Sequence changes in a minibinder against uracil-DNA glycosylase

The target was uracil-DNA glycosylase, the repair enzyme that removes uracil from DNA.

Target sequence: MVNIGNDWDEILKGEFEKEYYQNMRKFLVKEYKTKTIYPKPEEIFSAFKLTSYKDCKIVLLGQDPYHGPNQAHGLAFSVKEGVKLPPSLQNIYKEISSEYGYSMSKNGYLVSWAKQGVLLLNTALTVVAENANSHSKIGWEIFTDNVIEYLNEREEPLIFILWGNNARSKKRLINTEKHYILESAHPSPLSASRGFFGCGHFEKANGILKELGKKEINWKM

Starting binder, 64 residues: QDPPPLAQISDRLARGLIDGREFLRQYGDWIRYVIKNDGGDRDDILDDIRHALRFLRRIEAANQ

Modelled complex:
């Protein structure tokens, strides 16, 4: 049984009992036995452990975990301590520096964002080593779509940050009368110069939080 | 070893420091590096390739 350790346990309880999820879990048990899968099983739900449902202010969607060794630890875009920043995270830091004027470190371990209420949620929570998107169709999309629906039902407004086509496709699930959407091209070097740089999302998210009377995010790393 | 940034590769072509064949070779190294380290959405990869080829054609036309 998955145990998050916070209010997500009650919200996701019925989800873990669904047939599609039980089938996916059986598949994943076999995958972890026969292949190298990231992140480690105990890290799959790190985003939920670090950002409770009630404390969530911002939902930042990623696609799937980093597929290289020692990178993924269960938070979108985040790498373990001491690991070289992947190109997308380098561009994220460049945009933050441009918005705020301060320098960002080489520390890509984004736990401090998660603890401030940024749900760093990949749409697929596992990946086969060296095979990007290899687990995107095993049931994770159903699970994360339902997570977005549970977030959509929150009484208090949330900010959804949607970078790139995969994340932007989830806009259909969000009640934009209640929640805020900040969308742009993906921070990947493949797209960043064509709509991510200059997006202003870090300042805009904090501007929205201030208007809502909520503590702003310290994005500095 | 990390390849040079795309902007640098593009500038070298525009300034005539490399020809189109060498530009494509260095671009290939760069895009493989990005995919290996970051992955990549199929449509983003295709769009970037189209952009690189369009840029190359523009520079070659300007040199006629």
């Amino acid at each position: 049984m998955v145990n998050i350790g916070n209010d997500w346990d009650e919200i996701l309880k019925g989800e873990f009992e669904k047939e599609y999820y039980q089938n996916m879990r059986k598949f994943l048990v076999k995958e972890y036995k026969t292949k190298t899968i990231y992140p480690k099983p105990e890290e799959i739900f790190s985003a939920f452990k670090l950002t409770s449902y009630k404390d969530c202010k911002i939902v930042l969607l990623g696609q799937d975990p980093y597929h290289g060794p020692n990178q993924a630890h269960g938070l979108a875009f985040s790498v373990k301590e001491g690991v070289k920043l992947p190109p997308s995270l380098q561009n994220i830091y460049k945009e933050i520096s441009s918005e705020y004027g301060y320098s960002m470190s080489k520390n890509g371990y984004l736990v401090s964002w998660a603890k401030q209420g940024v749900l760093l949620l990949n749409t697929a929570l596992t990946v086969v080593a060296e095979n990007a998107n290899s687990h995107s169709k095993i049931g994770w999309e159903i699970f994360t779509d339902n997570v977005i629906e549970y977030l959509n039902e929150r009484e208090e407004p949330l900010i959804f940050i949607l970078w790139g086509n995969n994340a932007r496709s989830k806009k259909r699930l969000i009640n934009t009368e209640k929640h805020y959407i900040l969308e742009s091209a993906h921070p990947s070097p493949l797209s960043a110069s064509r709509g991510f740089f200059g997006c202003g999302h870090f300042e805009k998210a904090n501007g929205i939080l201030k208007e809502l009377g909520k503590k702003e995010i310290n994005w500095k790393m | 070893q990390d390849p040079p940034p795309l902007a640098q590769i593009s500038d070298r072509l525009a300034r005539g420091l490399i020809d189109g064949r060498e530009f494509l070779r260095q671009y290939g190294d760069w895009i493989r590096y990005v995919i290996k380290n970051d992955g990549g959405d199929r449509d983003d990869i295709l769009d970037d390739i189209r952009h690189a080829l369009r840029f190359l054609r523009r520079i070659e036309a300007a040199n006629q």

The target's site consisted mostly of loops. Pro87, Pro189 and Leu190 offered nonpolar surface, Lys84 and Arg194 carried positive charge, and Gln63 to His67, Ser88, Asn165 and Ser188 offered hydrogen-bond partners. All structures and binding outcomes here were computed, not measured.

Each mutant was compared with its parent sequence, the best design up to that point. Mutations always refer to the binder.

The first mutant was D2Q+D38Y. In the binder's loops, Asp2 had formed a salt bridge with target Lys84, while Asp38 had rested against target Pro87 and hydrogen-bonded to Ser88's backbone and side chain. Predicted affinity decreased sharply, and no reliable binding arrangement emerged. Tyrosine probably could not replace the compact carboxylate at Ser88, though the mutations were not separated.

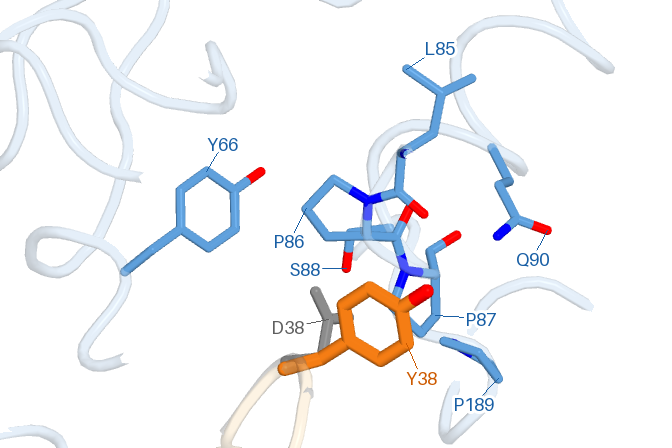
D38Y overlaid on the parent's pose near target Pro87 and Ser88, with the old side chain gray, the new one orange and target residues blue. The close-ups each come from a single predicted structure, whose polar contacts are dashed; the text counts only contacts that most of the models share.

In I31V+G39N, helix 2 residue Ile31 had contacted target Leu190, and loop residue Gly39 had grazed target His67 and Ala132. Predicted affinity was essentially unchanged. Val31 still met Leu190, while Asn39 hydrogen-bonded to the backbone of target Asp64 and lay against Tyr66. The added contacts brought no evident benefit, and the parent stayed.

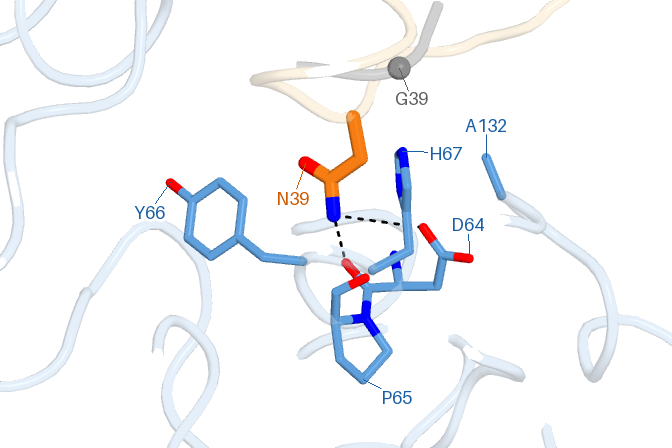
G39N beside target Asp64, Tyr66 and His67.

W30L+G39T changed the same glycine along with Trp30, which had covered target Pro189 and Leu190 from helix 2. A large increase in predicted affinity made this the parent sequence. The binder shifted: Leu30 retained Leu190, binder Leu6 joined it, and Thr39 hydrogen-bonded to target Asp64 and touched Tyr66. A smaller residue at 30 may have let the helices settle better, but either mutation could have contributed.

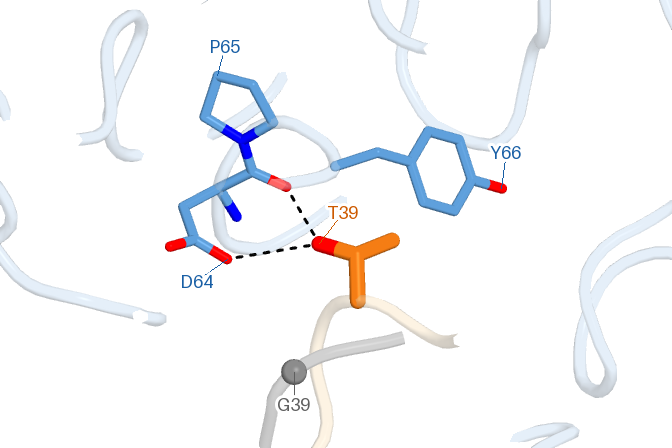
G39T near target Asp64 and Tyr66, with the old binder overlaid on the new pose.

Next came L6V+K36I. Leu6, in helix 1, had touched target Leu190, and the backbone of Lys36, in helix 2, had hydrogen-bonded to target His67. Predicted affinity decreased greatly, and the binder could not be placed with confidence. Both replacements branch at the beta carbon, which may have strained their helices.

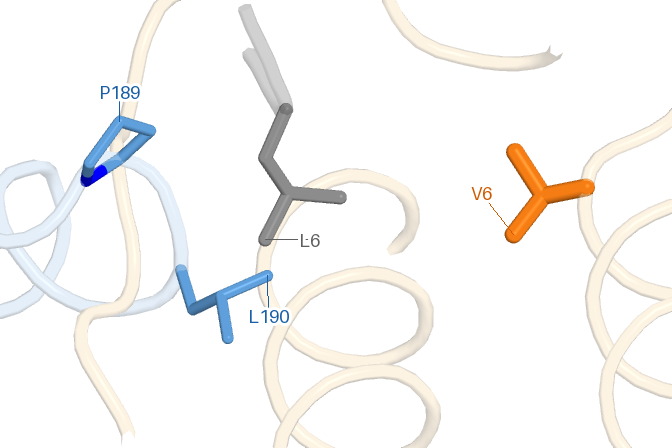
L6V overlaid on the parent's pose beside target Pro189 and Leu190.

L30Y+D48Y replaced two neighbors of target Leu190; Asp48, in helix 3, had also formed a salt bridge with target Arg194. The result was a steep decrease in predicted affinity. Tyr30 met target Pro189 instead of Leu190, binder Leu6 lost Leu190, and Tyr48 touched Leu190 and Arg194 without pairing charges. Both crowding and the missing charge were plausible causes.

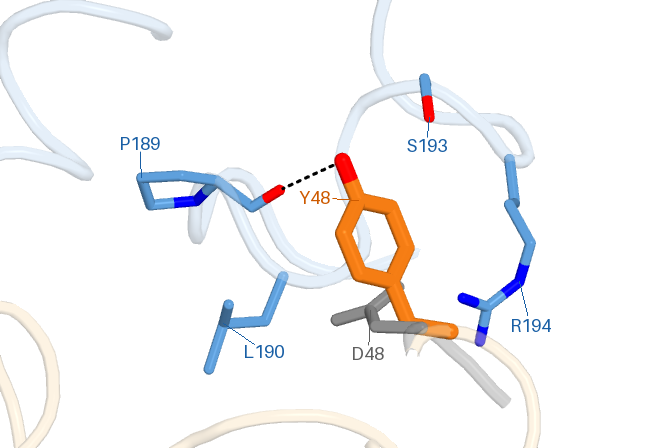
D48Y near target Leu190 and Arg194, with the old binder overlaid on the new pose.

L30F+R42M again altered the leucine beside target Leu190, along with Arg42 of helix 3, which had brushed target Ala132 and Asn133. Predicted affinity decreased markedly. Phe30 reached target Pro189 and Leu190, but Met42 had no stable partner, binder Leu6 lost Leu190, and binder Asp44 lost target Asn165. Leu6 had now lacked its contact with every aromatic residue tried at 30, suggesting that a ring there held helix 1 away.

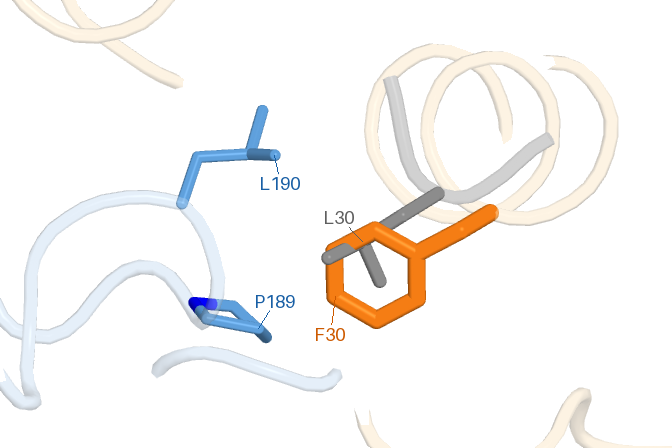
L30F against target Pro189 and Leu190.

In Y33V+D43Y, Tyr33 of helix 2 had lain against target Pro87, whereas Asp43 of helix 3 had made no lasting contact. There was a large decrease in predicted affinity. Val33 kept Pro87 and Tyr43 found no partner, while binder Leu30 and Asn37 lost target Leu190 and Pro87, respectively. Short, branched valine may have supported helix 2 poorly, although Tyr43 could share responsibility.

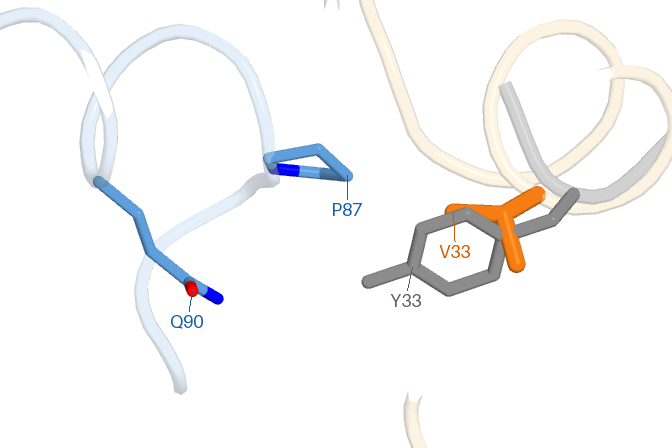
Y33V near target Pro87 and Gln90.

G40E+D41S changed the loop before helix 3. Gly40 had only skimmed target Gln63 and Asp64, and Asp41's backbone had hydrogen-bonded to Gln63. Predicted affinity increased, and both mutations were carried forward. Glu40 reached target His186 and hydrogen-bonded to Ser188, Ser41 rested on Gln63, and binder Arg42 gained a hydrogen bond to the backbone of target Ala132. Glutamate plausibly reached a polar patch that glycine could not, though its effect was not isolated.

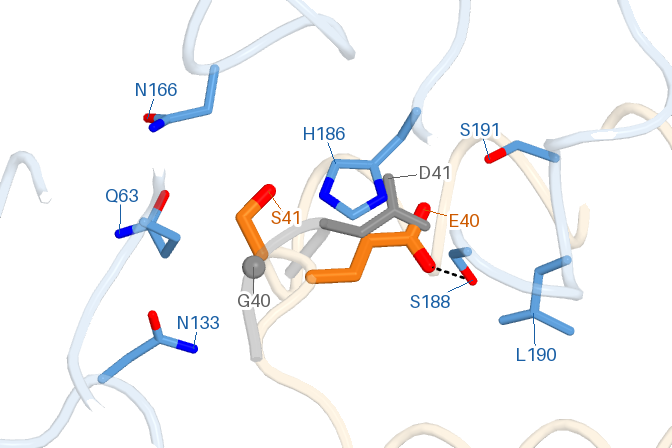
G40E+D41S among target Gln63, His186 and Ser188.

D2G+D48E altered the aspartates paired with target Lys84 and Arg194; Asp48 had also touched target Leu190 and Ser191. This time predicted affinity decreased. Gly2 lost the salt bridge, while Glu48 kept its predecessor's partners. Glycine's flexibility or glutamate's extra length may have mattered, but the contacts did not settle the cause.

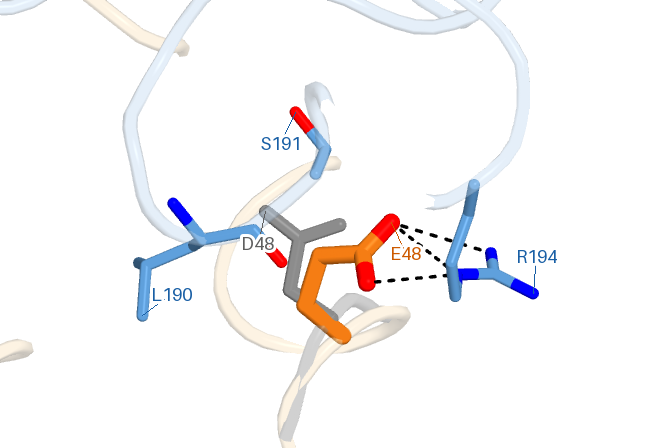
D48E beside target Leu190, Ser191 and Arg194.

For N37I+R42H, the original contacts were helix 2 residue Asn37 against target Pro87 and Arg42's hydrogen bond to target Ala132. A decrease in predicted affinity followed. Ile37 stayed on Pro87, His42 moved to target Asn133, and binder Asp44 lost a hydrogen bond to the side chain of target Asn165. These small exchanges offered no clear explanation.

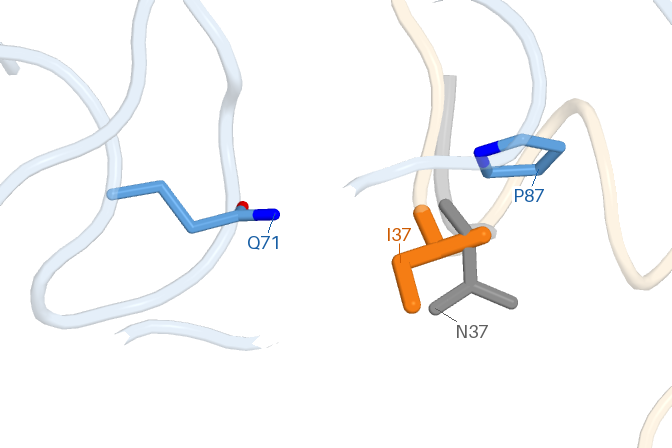
N37I near target Gln71 and Pro87.

S41L+H51Y replaced the loop serine on target Gln63 and a helix 3 histidine on target Arg194. Predicted affinity decreased. Leu41 turned to target His186, Tyr51 remained on Arg194, and binder Arg42 lost its bond to target Ala132. Leucine may have suited these polar surroundings poorly, or tyrosine may have been too bulky.

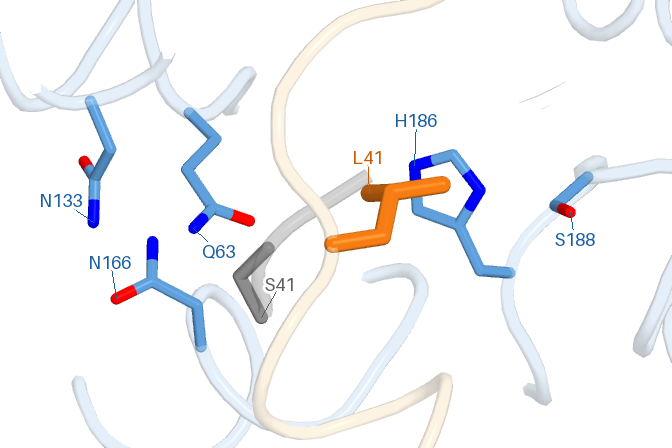
S41L among target Gln63, Asn166 and His186.

D2P+I31L changed the partner of target Lys84 and the isoleucine against target Leu190. Predicted affinity held about level, so the parent was retained. Pro2 made no stable contact, and Leu31 scarcely reached Leu190. The Lys84 salt bridge thus seemed dispensable, pointing toward D38Y and D48E as the likelier causes of those earlier decreases.

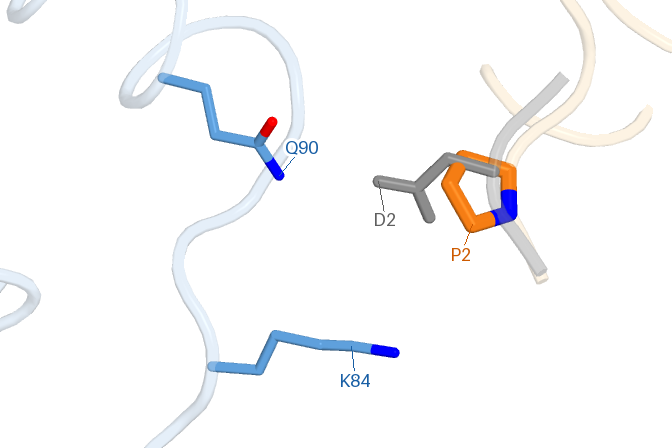
D2P near target Lys84 and Gln90.

Y33M+S41H revisited the residues lying on target Pro87 and Gln63. It left predicted affinity much the same and was not kept. Met33 spanned target Pro87 and Pro189, and His41 touched target Gln63 and Asn166, perhaps offsetting contacts lost by binder Leu30 and Arg42. A long side chain at 33 and a polar one at 41 appeared acceptable.

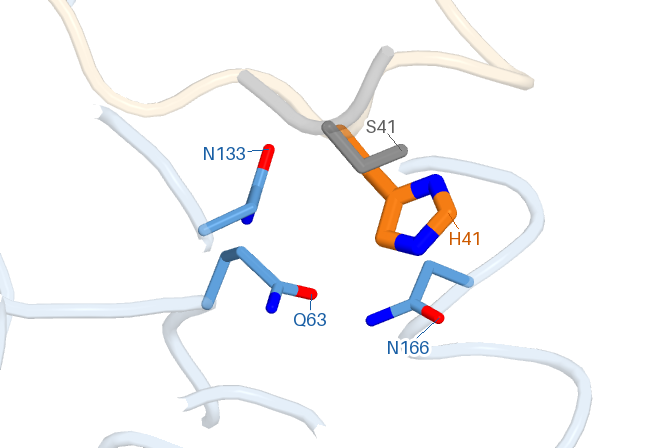
S41H beside target Gln63, Asn133 and Asn166.

In T39F+D44G, loop residue Thr39 had rested on target Tyr66. Asp44, in helix 3, had touched target Gly164 and hydrogen-bonded to Asn165 and the backbone of Asn166. Predicted affinity decreased substantially. Phe39 reached target Gln63, Tyr66 and Phe77, but Gly44 held nothing, and binder Lys36, Glu40 and Arg42 lost contacts. Glycine probably removed an anchor and loosened the helix, while the ring may have displaced the loop.

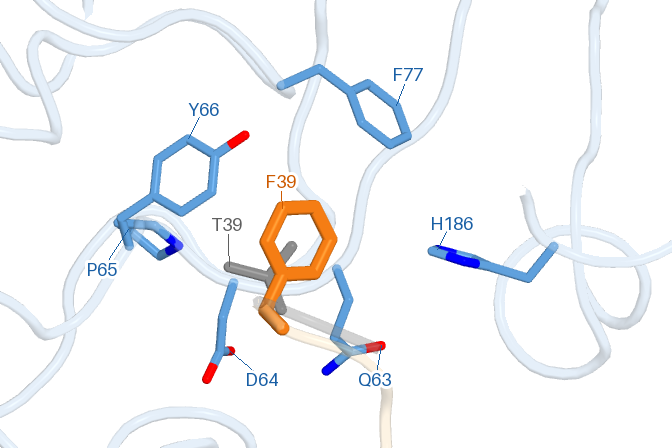
T39F among target Gln63, Tyr66 and Phe77.

L6A+I31V shortened side chains in helices 1 and 2 that had both touched target Leu190. Predicted affinity increased, and the pair was kept. Both still met Leu190, and Ala6 gained a backbone-to-backbone hydrogen bond with target Pro189. Small, helix-friendly alanine may have allowed a closer approach. I31V had earlier appeared in a neutral pair, but a contribution here could not be excluded.

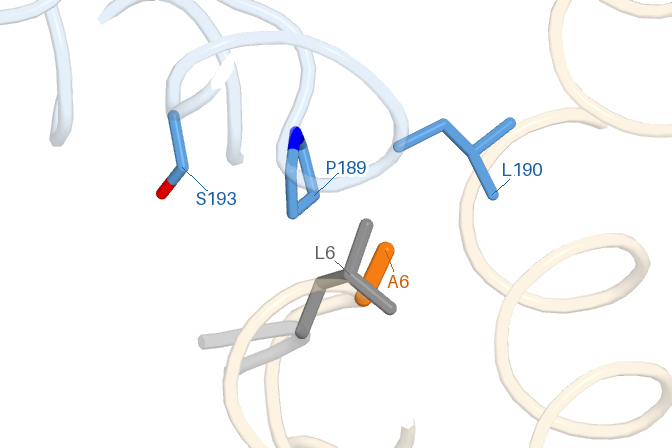
L6A beside target Pro189 and Leu190.

The best design overall was therefore L6A+W30L+I31V+G39T+G40E+D41S, with a confidently modelled interface and a large increase in predicted affinity over the start.

Final sequence: QDPPPAAQISDRLARGLIDGREFLRQYGDLVRYVIKNDTESRDDILDDIRHALRFLRRIEAANQ

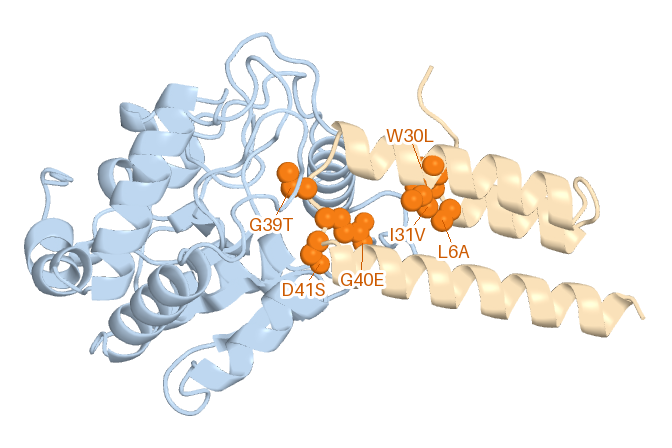
The final complex, with the target pale blue, the binder pale orange and side chains differing from the start as orange spheres.

The predictions favored surrounding target Pro189 and Leu190 with modest aliphatic side chains: binder Ala6, Leu30, Val31 and Val34, supported by Tyr27 and Ile45. Against target Pro87, they favored a long residue at 33, such as tyrosine or methionine. Around this core, the preferred designs placed binder carboxylates at polar partners: Asp38 at target Ser88, Glu40 at Ser188, Asp44 at the Asn165 and Asn166 backbone, and Asp48 at Arg194. Polar residues suited binder positions 39 and 41, while the charge at 2 seemed optional.

With the caveat that every mutation was tested in a pair, the predictions argued against aromatic rings at binder positions 30, 38, 39 and 48, valine at 6 or 33, isoleucine at 36, and glycine at 44.